# Mutating a nanobody against a bacterial phosphohistidine phosphatase

The nanobody covered a surface of the bacterial phosphohistidine phosphatase built mostly from loops and short stretches of helix, where charged side chains lay among exposed nonpolar ones. Every structure and binding outcome described here was computed, and none was measured.

Target sequence: MSSTTKTVLILRHAKSSWDTPSISDKDRPLNSRGQRDAPKVGQLLIEEQLVPDLILTSSAKRARQTANLVVGSSQYAHGITEVSQFYLAQPLAYMSYLSDLPDHYSRVMVIGHNPGLELLIDELTGCHETMPTAALAQVCLPIDNWPEILSLNNKNRGQLIRLWRPKETFIQ

Starting nanobody: QVQLQESGGGLVQPGGSLRLSCAASGTTFIGFSLGWYRQAPGKERELVASILGDGITSYAESVEGRFTISRDNVKNTLYLQMNSLKPEDTAMYYCRDWDIDSWGQGTQVTVSS

In silico complex, binder last:
């Protein structure tokens, strides 16, 4: 059975620290809760058989740290790609970057920030969902080629398959 | 422990102005990503304006040029200045803090024709 769809995994960076007020927003790191939650996302990817073939992260430190921790616990076997355009981005920045991807990528993770990620889910699927830190959304797109992501409409919308929120998922 | 409290709503005539405020207790707004949502009767809640941790602002197309989001770090308060109000702006307005995943309780804005 051949795949005629693409998967976008949408991950909001894990919880960040406010302990050092003089640090710029871009350089703000994960706090201890974020450091504990991010590896749990990597383990979740294994358990659900959703390890991506490409990870794209915002250039913010909290996103890069989230990406590194997810990689360390997920058996992801490739380098992480830093995308400066994802820093505090609106949906179009994510969609435009994805539209340029080689078509052999079929399951791609983006790591970013709100409100842009909540708006991205709405743009791709029509679903109005909140995404706390370290929340992971699985979106299935009815496209064969990445450029088609820019042509989605009411007739060929993506589908939100699952949304994992830390407080519901990581209570053990 | 963090509480968000909106104020400044009320009844206003078309073309008028209001300024909404959202005060936080138990935390600071410095560096936080914050926003205003609204929900009109029978409609889905929509993001109206945002101000992100780096200071970048964004607006829904329906309010761009008329509404201004800002913050006062000394007073720890988020604002929404609403000018040239239209009946379509009638809604309950909510303060949103994405960094602590918190909502305010809302303040009603009514623009009567």

Numbering runs sequentially along each chain, without an antibody scheme. The binder's CDR3 reached the target's Arg12, Arg28 and Glu118, CDR2 lay over Tyr87, Leu88 and Gln90, and CDR1 met Trp18. Every mutation was in the binder, and each variant was compared with the parent sequence, the best design up to that point.

## Serine in place of Asp54

Asp54, in CDR2, had packed against the target's Tyr87 and Leu88. With serine there, predicted binding was much weaker, and the nanobody could not be placed reliably. The shorter, neutral side chain may have supported this loop less well.

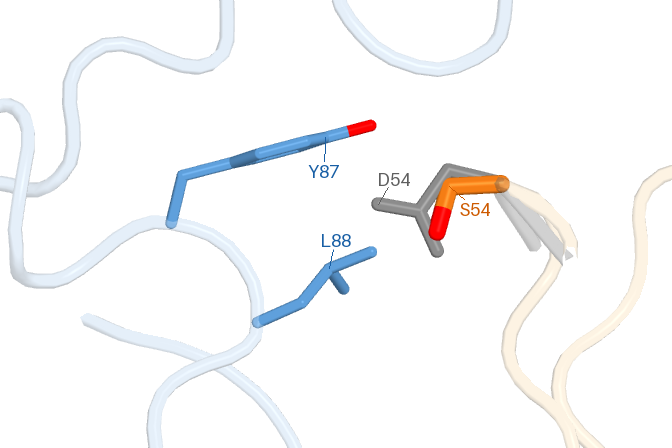
Serine in place of Asp54, laid onto the parent's pose by target Tyr87 and Leu88, with the old side chain gray, the new one orange and target residues blue. Throughout, dashed lines are the polar contacts of just the one model drawn; the discussion ignores those that don't recur across predictions.

## Arginine in place of both Leu52 and Trp98

Leu52 had rested on the target's Leu88 and Pro115. Trp98 had packed on Asn114 and Pro115, with a hydrogen bond to Glu118 and a backbone hydrogen bond to Arg12. The variant scored far below the parent and had no dependable pose. Burying positive charges in place of this packing was probably costly.

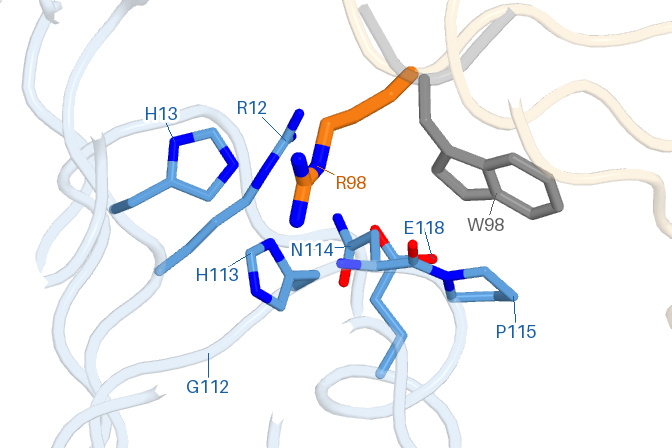
Arginine in place of Trp98, laid onto the parent's pose near target Arg12, Asn114, Pro115 and Glu118.

## Tyrosine in place of Asp99, tryptophan in place of Asp101

These CDR3 aspartates had formed salt bridges with the target's Arg28 and Arg12, respectively, while packing on Trp18 and Pro132. The modelled interface deteriorated severely, leaving no trustworthy pose. Aromatic rings added bulk and presumably could not make up for the lost charge pairing.

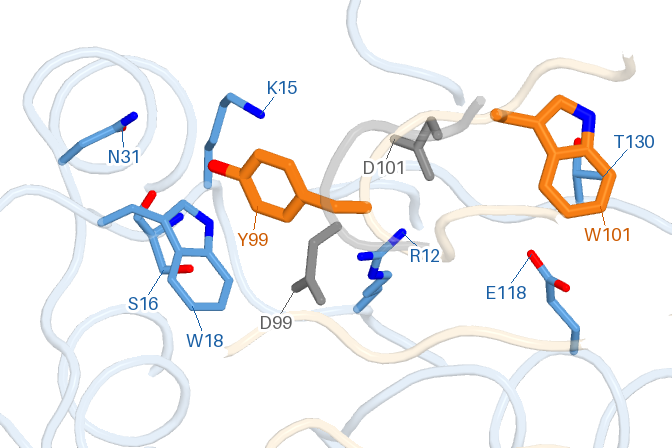
Tyrosine in place of Asp99 and tryptophan in place of Asp101, laid onto the parent's pose near target Arg12, Lys15 and Trp18.

## Valine in place of Gly31, isoleucine in place of Asp101

Gly31 had only grazed the target's Trp18, Asp25 and Arg28, whereas Asp101 had paired with Arg12. Together the mutations were predicted to be very harmful, and the complex became uncertain. Either the missing charge or crowding in CDR1 could have been responsible.

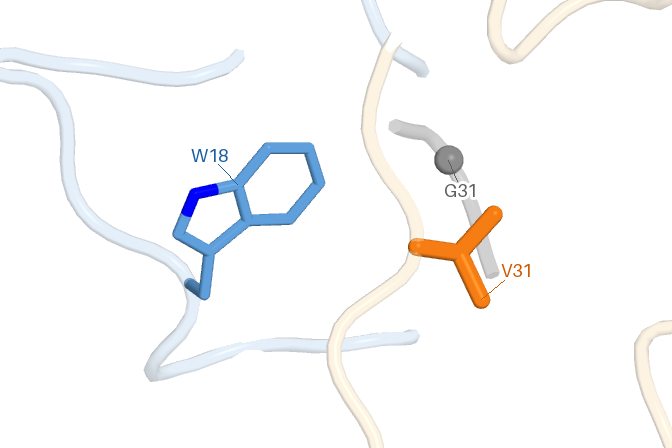
Valine in place of Gly31, laid onto the parent's pose beside target Trp18.

## Arginine in place of Leu52, leucine in place of Ser58

Leu52 had covered the target's Leu88 and Pro115, and Ser58 had hydrogen-bonded to Gln90. Predicted binding was far weaker, with no settled orientation. Arginine may have suited that nonpolar patch poorly, but leucine also lacked the serine's hydroxyl.

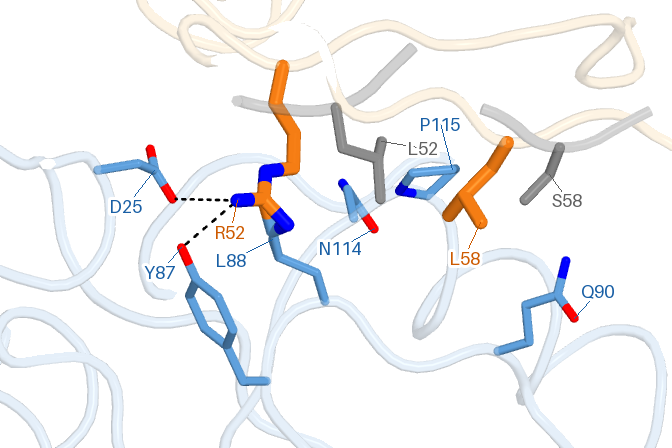
Arginine in place of Leu52 and leucine in place of Ser58, near target Leu88, Gln90 and Pro115.

## Tyrosine in place of Ser58, aspartate in place of Trp98

This variant altered the binder's link to target Gln90 and the ring lying on Asn114 and Pro115. It scored far below the parent and could not be positioned with confidence. Aspartate would cover little of the proline and could repel the target's Glu118, though its effect was not isolated.

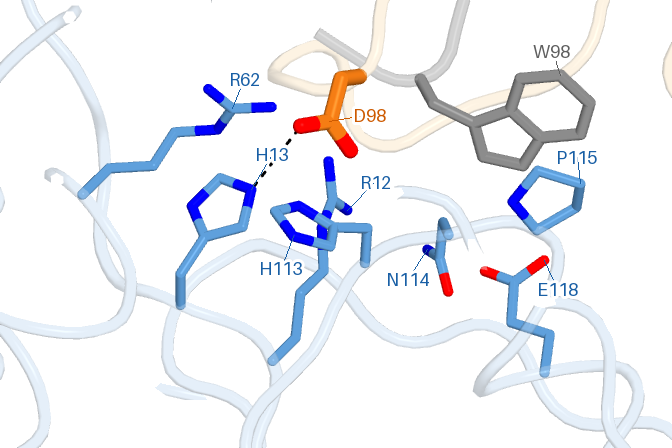
Aspartate in place of Trp98, near target Arg12, Asn114, Pro115 and Glu118.

## Tryptophan in place of Ile30, glutamine in place of Leu52

Ile30 had brushed the target's Trp18, while Leu52 had packed on Leu88 and Pro115. The modelled interface deteriorated sharply. Without a reliable pose, the added bulk in CDR1 could not be separated from the added polarity in CDR2.

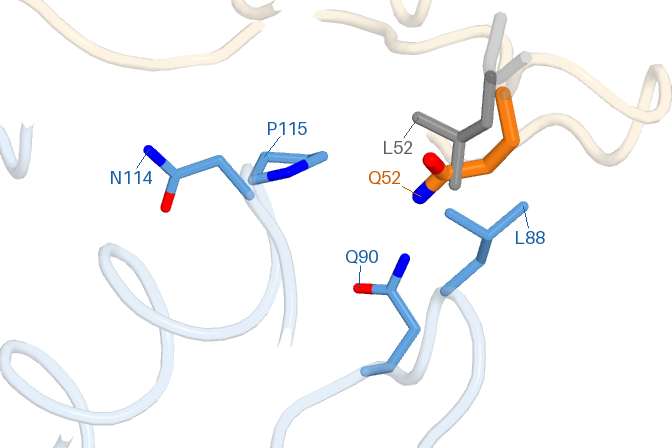
Glutamine in place of Leu52, near target Leu88, Asn114 and Pro115.

## Glutamate in place of both Ile30 and Ile100

Ile30 had made only glancing contact with the target's Trp18, and Ile100 had no consistent partner. Predicted binding was much stronger, and the variant became the parent sequence. Glu30 stayed marginal, while Glu100 formed a salt bridge with target Lys15. Extra negative charge plausibly suited this basic region, although neither mutation was tested alone.

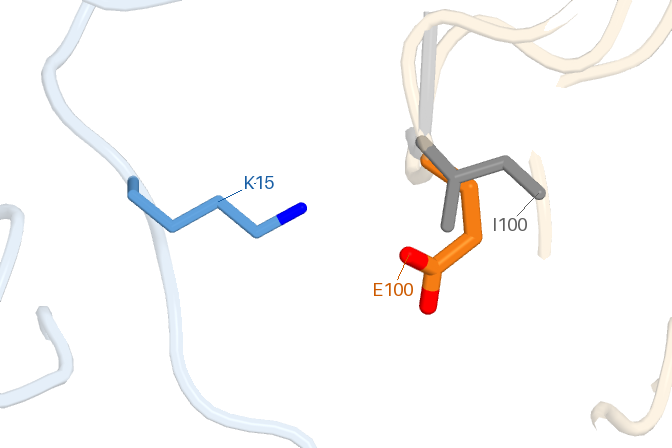
Glutamate in place of Ile100, beside target Lys15.

## Asparagine in place of Gly31, valine in place of Asp54

Gly31 had skimmed the target's Trp18 and Asp25, and Asp54 had packed on Leu88. The pair was predicted to be harmful. Asn31 settled against Trp18 and Val54 against Asp25 and Leu88, but the binder's Leu52 lost contact with Pro115. The new packing may have shifted CDR2 unfavorably.

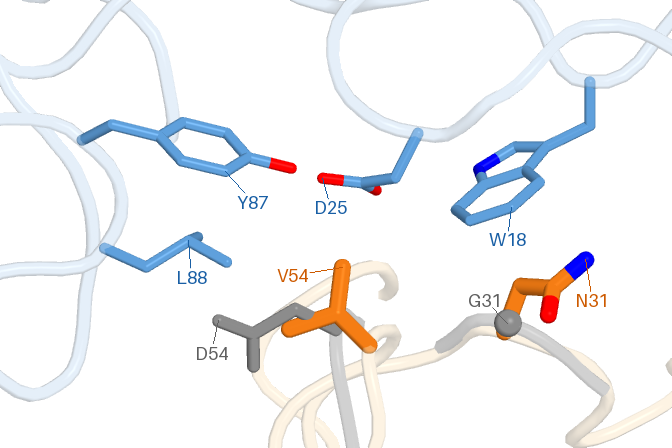
Asparagine in place of Gly31 and valine in place of Asp54, near target Trp18, Asp25, Tyr87 and Leu88.

## Arginine in place of Ser58, threonine in place of Asp101

Ser58 had bonded to the target's Gln90, and Asp101 had engaged Arg12 and Pro132. This variant fell far below the parent in score, with no credible pose. Both mutations made the binder more positive, probably a disadvantage against a site bearing arginines and lysine.

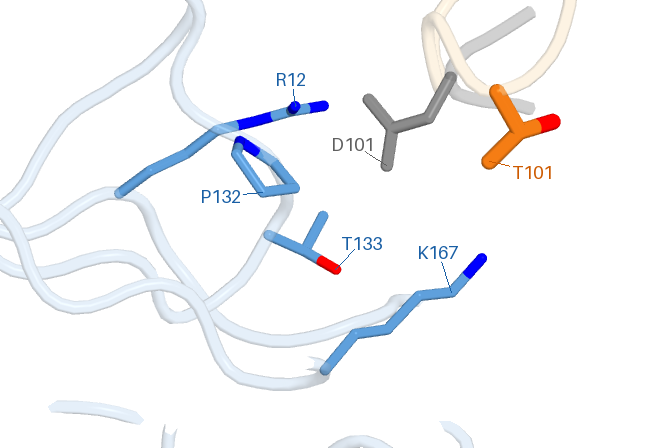
Threonine in place of Asp101, laid onto the parent's pose near target Arg12, Pro132 and Thr133.

## Histidine in place of Phe32, isoleucine in place of Thr57

Phe32 had lain against the target's Trp18, while Thr57 had no lasting contact. The modelled interface improved, and both mutations were carried forward. His32 preserved the packing on Trp18 with a smaller, more polar ring, and Ile57 found no steady partner. The contacts did not explain the gain.

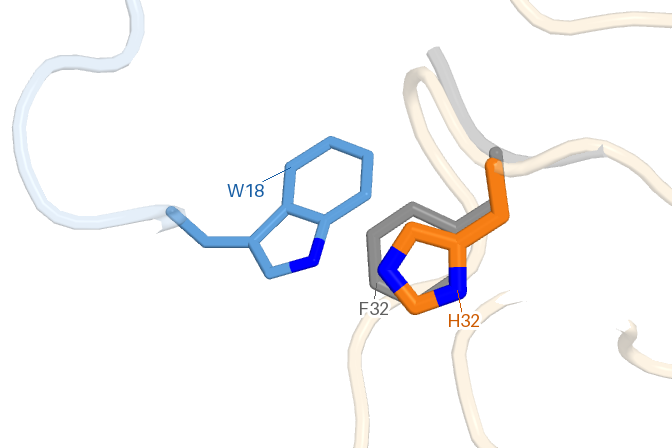
Histidine in place of Phe32, beside target Trp18.

## Aspartate in place of Gly55

Gly55, in CDR2, had made no steady contact with the target. The mutation was predicted to be helpful and joined the parent sequence. Asp55 made none either, but its neighbor Asp54 traded packing on target Leu88 for a hydrogen bond to the backbone of Asp25, and Trp98 lost its bond to Glu118. The benefit was probably indirect, through loop shape or overall charge.

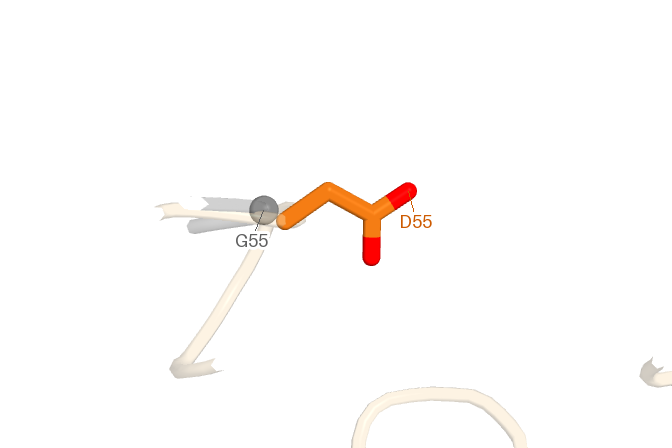
Aspartate in place of Gly55, with no target residue close enough to draw.

## Valine in place of Asp101

Asp101 had kept its salt bridge to the target's Arg12 and its packing on Pro132. With valine as the only mutation, predicted binding was weaker. Val101 held neither contact, suggesting that the carboxylate anchored this end of CDR3 and that its loss had contributed to the earlier setbacks involving this position.

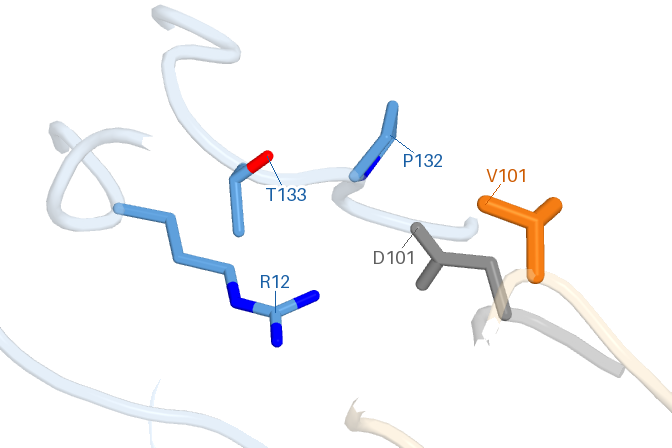
Valine in place of Asp101, near target Arg12, Pro132 and Thr133.

## Glutamine in place of Leu52

Leu52 still rested on the target's Leu88 and Pro115. Glutamine alone was predicted to be harmless, scoring about level with the parent, which was retained. Gln52 kept that packing and hydrogen-bonded to the backbone of target Asn114. Elsewhere, the binder's Leu47 gained contact with Leu119 and Trp98 regained its bond to Glu118, while Asp54 lost its bond to Asp25. These shifts may have balanced out. The earlier loss with glutamine therefore probably owed something to Trp30 or the different parent.

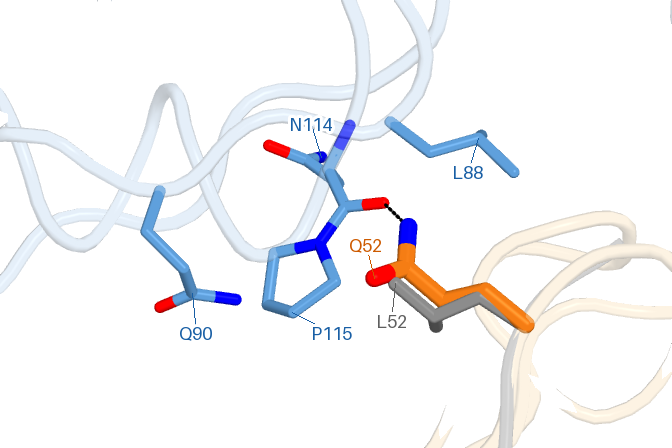
Glutamine in place of Leu52, near target Leu88, Gln90, Asn114 and Pro115.

## Methionine in place of Leu52, isoleucine in place of Asp101

Leu52 had packed on the target's Leu88 and Pro115, and Asp101 had contacted Arg12 and Pro132. The modelled interface deteriorated greatly. Both new residues kept the packing, and the binder's Glu44 gained a hydrogen bond to His128. However, the salt bridge to Arg12 disappeared, as did the one from Asp99 to Arg28. Loss of charge pairing was the likeliest cause, though methionine may have contributed.

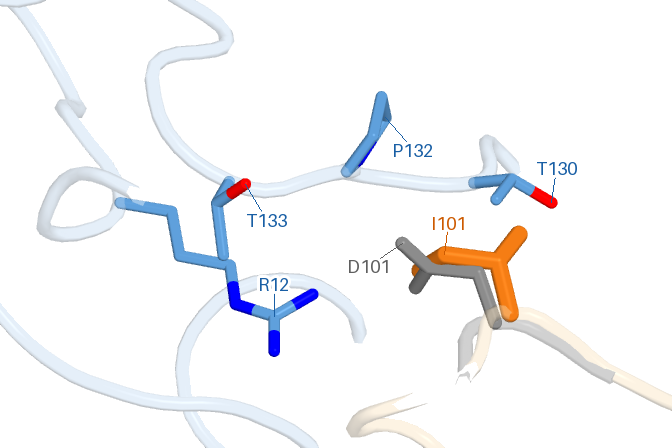
Isoleucine in place of Asp101, near target Arg12, Thr130 and Pro132.

## Tyrosine in place of Ser58

Ser58 had offered a hydrogen bond to the target's Gln90. This variant scored above the parent and replaced it. Tyr58 packed on Gln90 and hydrogen-bonded to the backbone of Leu88, and the binder's Ile56 also came to rest on Leu88. Tyrosine seemed to combine useful reach with a broad packing face, so its earlier poor showing more likely reflected the accompanying Asp98.

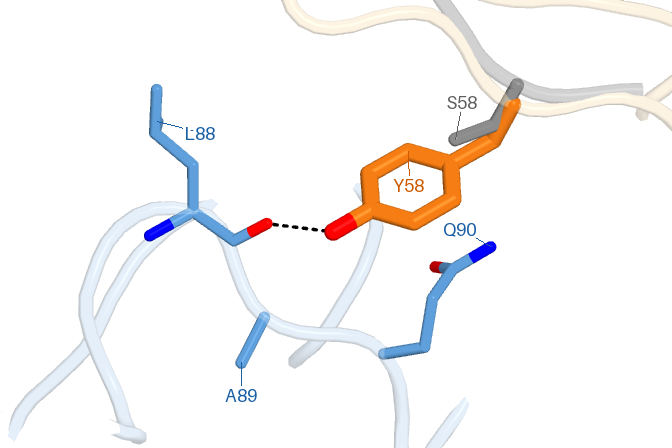
Tyrosine in place of Ser58, beside target Leu88, Ala89 and Gln90.

## Aspartate in place of Gly31, glutamine in place of Tyr58

Gly31 had lightly touched the target's Trp18 and Asp25, while Tyr58 had engaged Leu88 and Gln90. Predicted binding was weaker, and the parent stayed. Gln58 reproduced the tyrosine's contacts and Asp31 packed on Trp18, but the binder's Asp99 lost its salt bridge to Arg28. A side chain at position 31 may have disturbed that pairing, or glutamine may have packed less well than the ring.

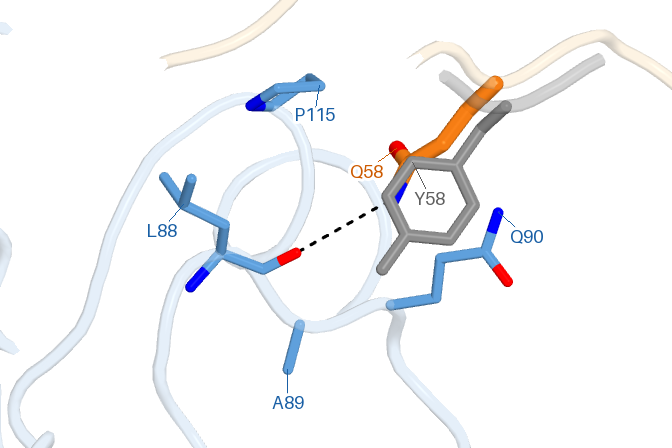
Glutamine in place of Tyr58, near target Leu88, Ala89, Gln90 and Pro115.

## The final nanobody

The best design carried Glu30, His32, Asp55, Ile57, Tyr58 and Glu100. It scored far above the starting nanobody, and its interface was modelled with confidence.

Final sequence: QVQLQESGGGLVQPGGSLRLSCAASGTTFEGHSLGWYRQAPGKERELVASILGDDIIYYAESVEGRFTISRDNVKNTLYLQMNSLKPEDTAMYYCRDWDEDSWGQGTQVTVSS

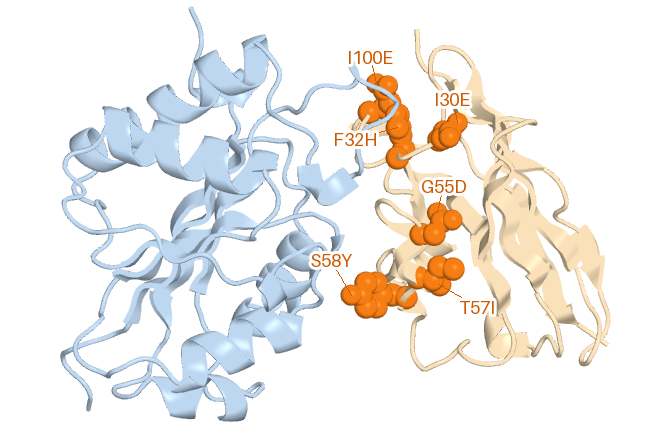
The final complex, with the target pale blue, the binder pale orange and the side chains that differ from the start as orange spheres.

## What this target wants from a binder

The predictions favored an acidic CDR3 facing the target's basic residues. The binder's Asp101 paired with Arg12, and every variant lacking it fared worse. Asp99 paired with Arg28, packed on Trp18 and bonded to Lys15 through its backbone. Glu100 arrived with the largest gain, although its salt bridge to Lys15 was not among the final contacts.

Beside these charges, the models favored neutral packing groups: the binder's Trp98 on target Asn114 and Pro115, leucine or glutamine at position 52 on Leu88 and Pro115, and a ring at position 32 on Trp18. Tyrosine at position 58 was preferred to serine along Leu88 and Gln90. In CDR2, the predictions also favored keeping Asp54 and adding Asp55.

The changes to avoid were chiefly losses of the CDR3 aspartates, even when nonpolar replacements preserved the packing. Charged residues at position 98, arginine at 52 or 58, and any side chain at 31 also appeared only in variants with weaker predicted binding, but always alongside another mutation, so those cautions remained tentative.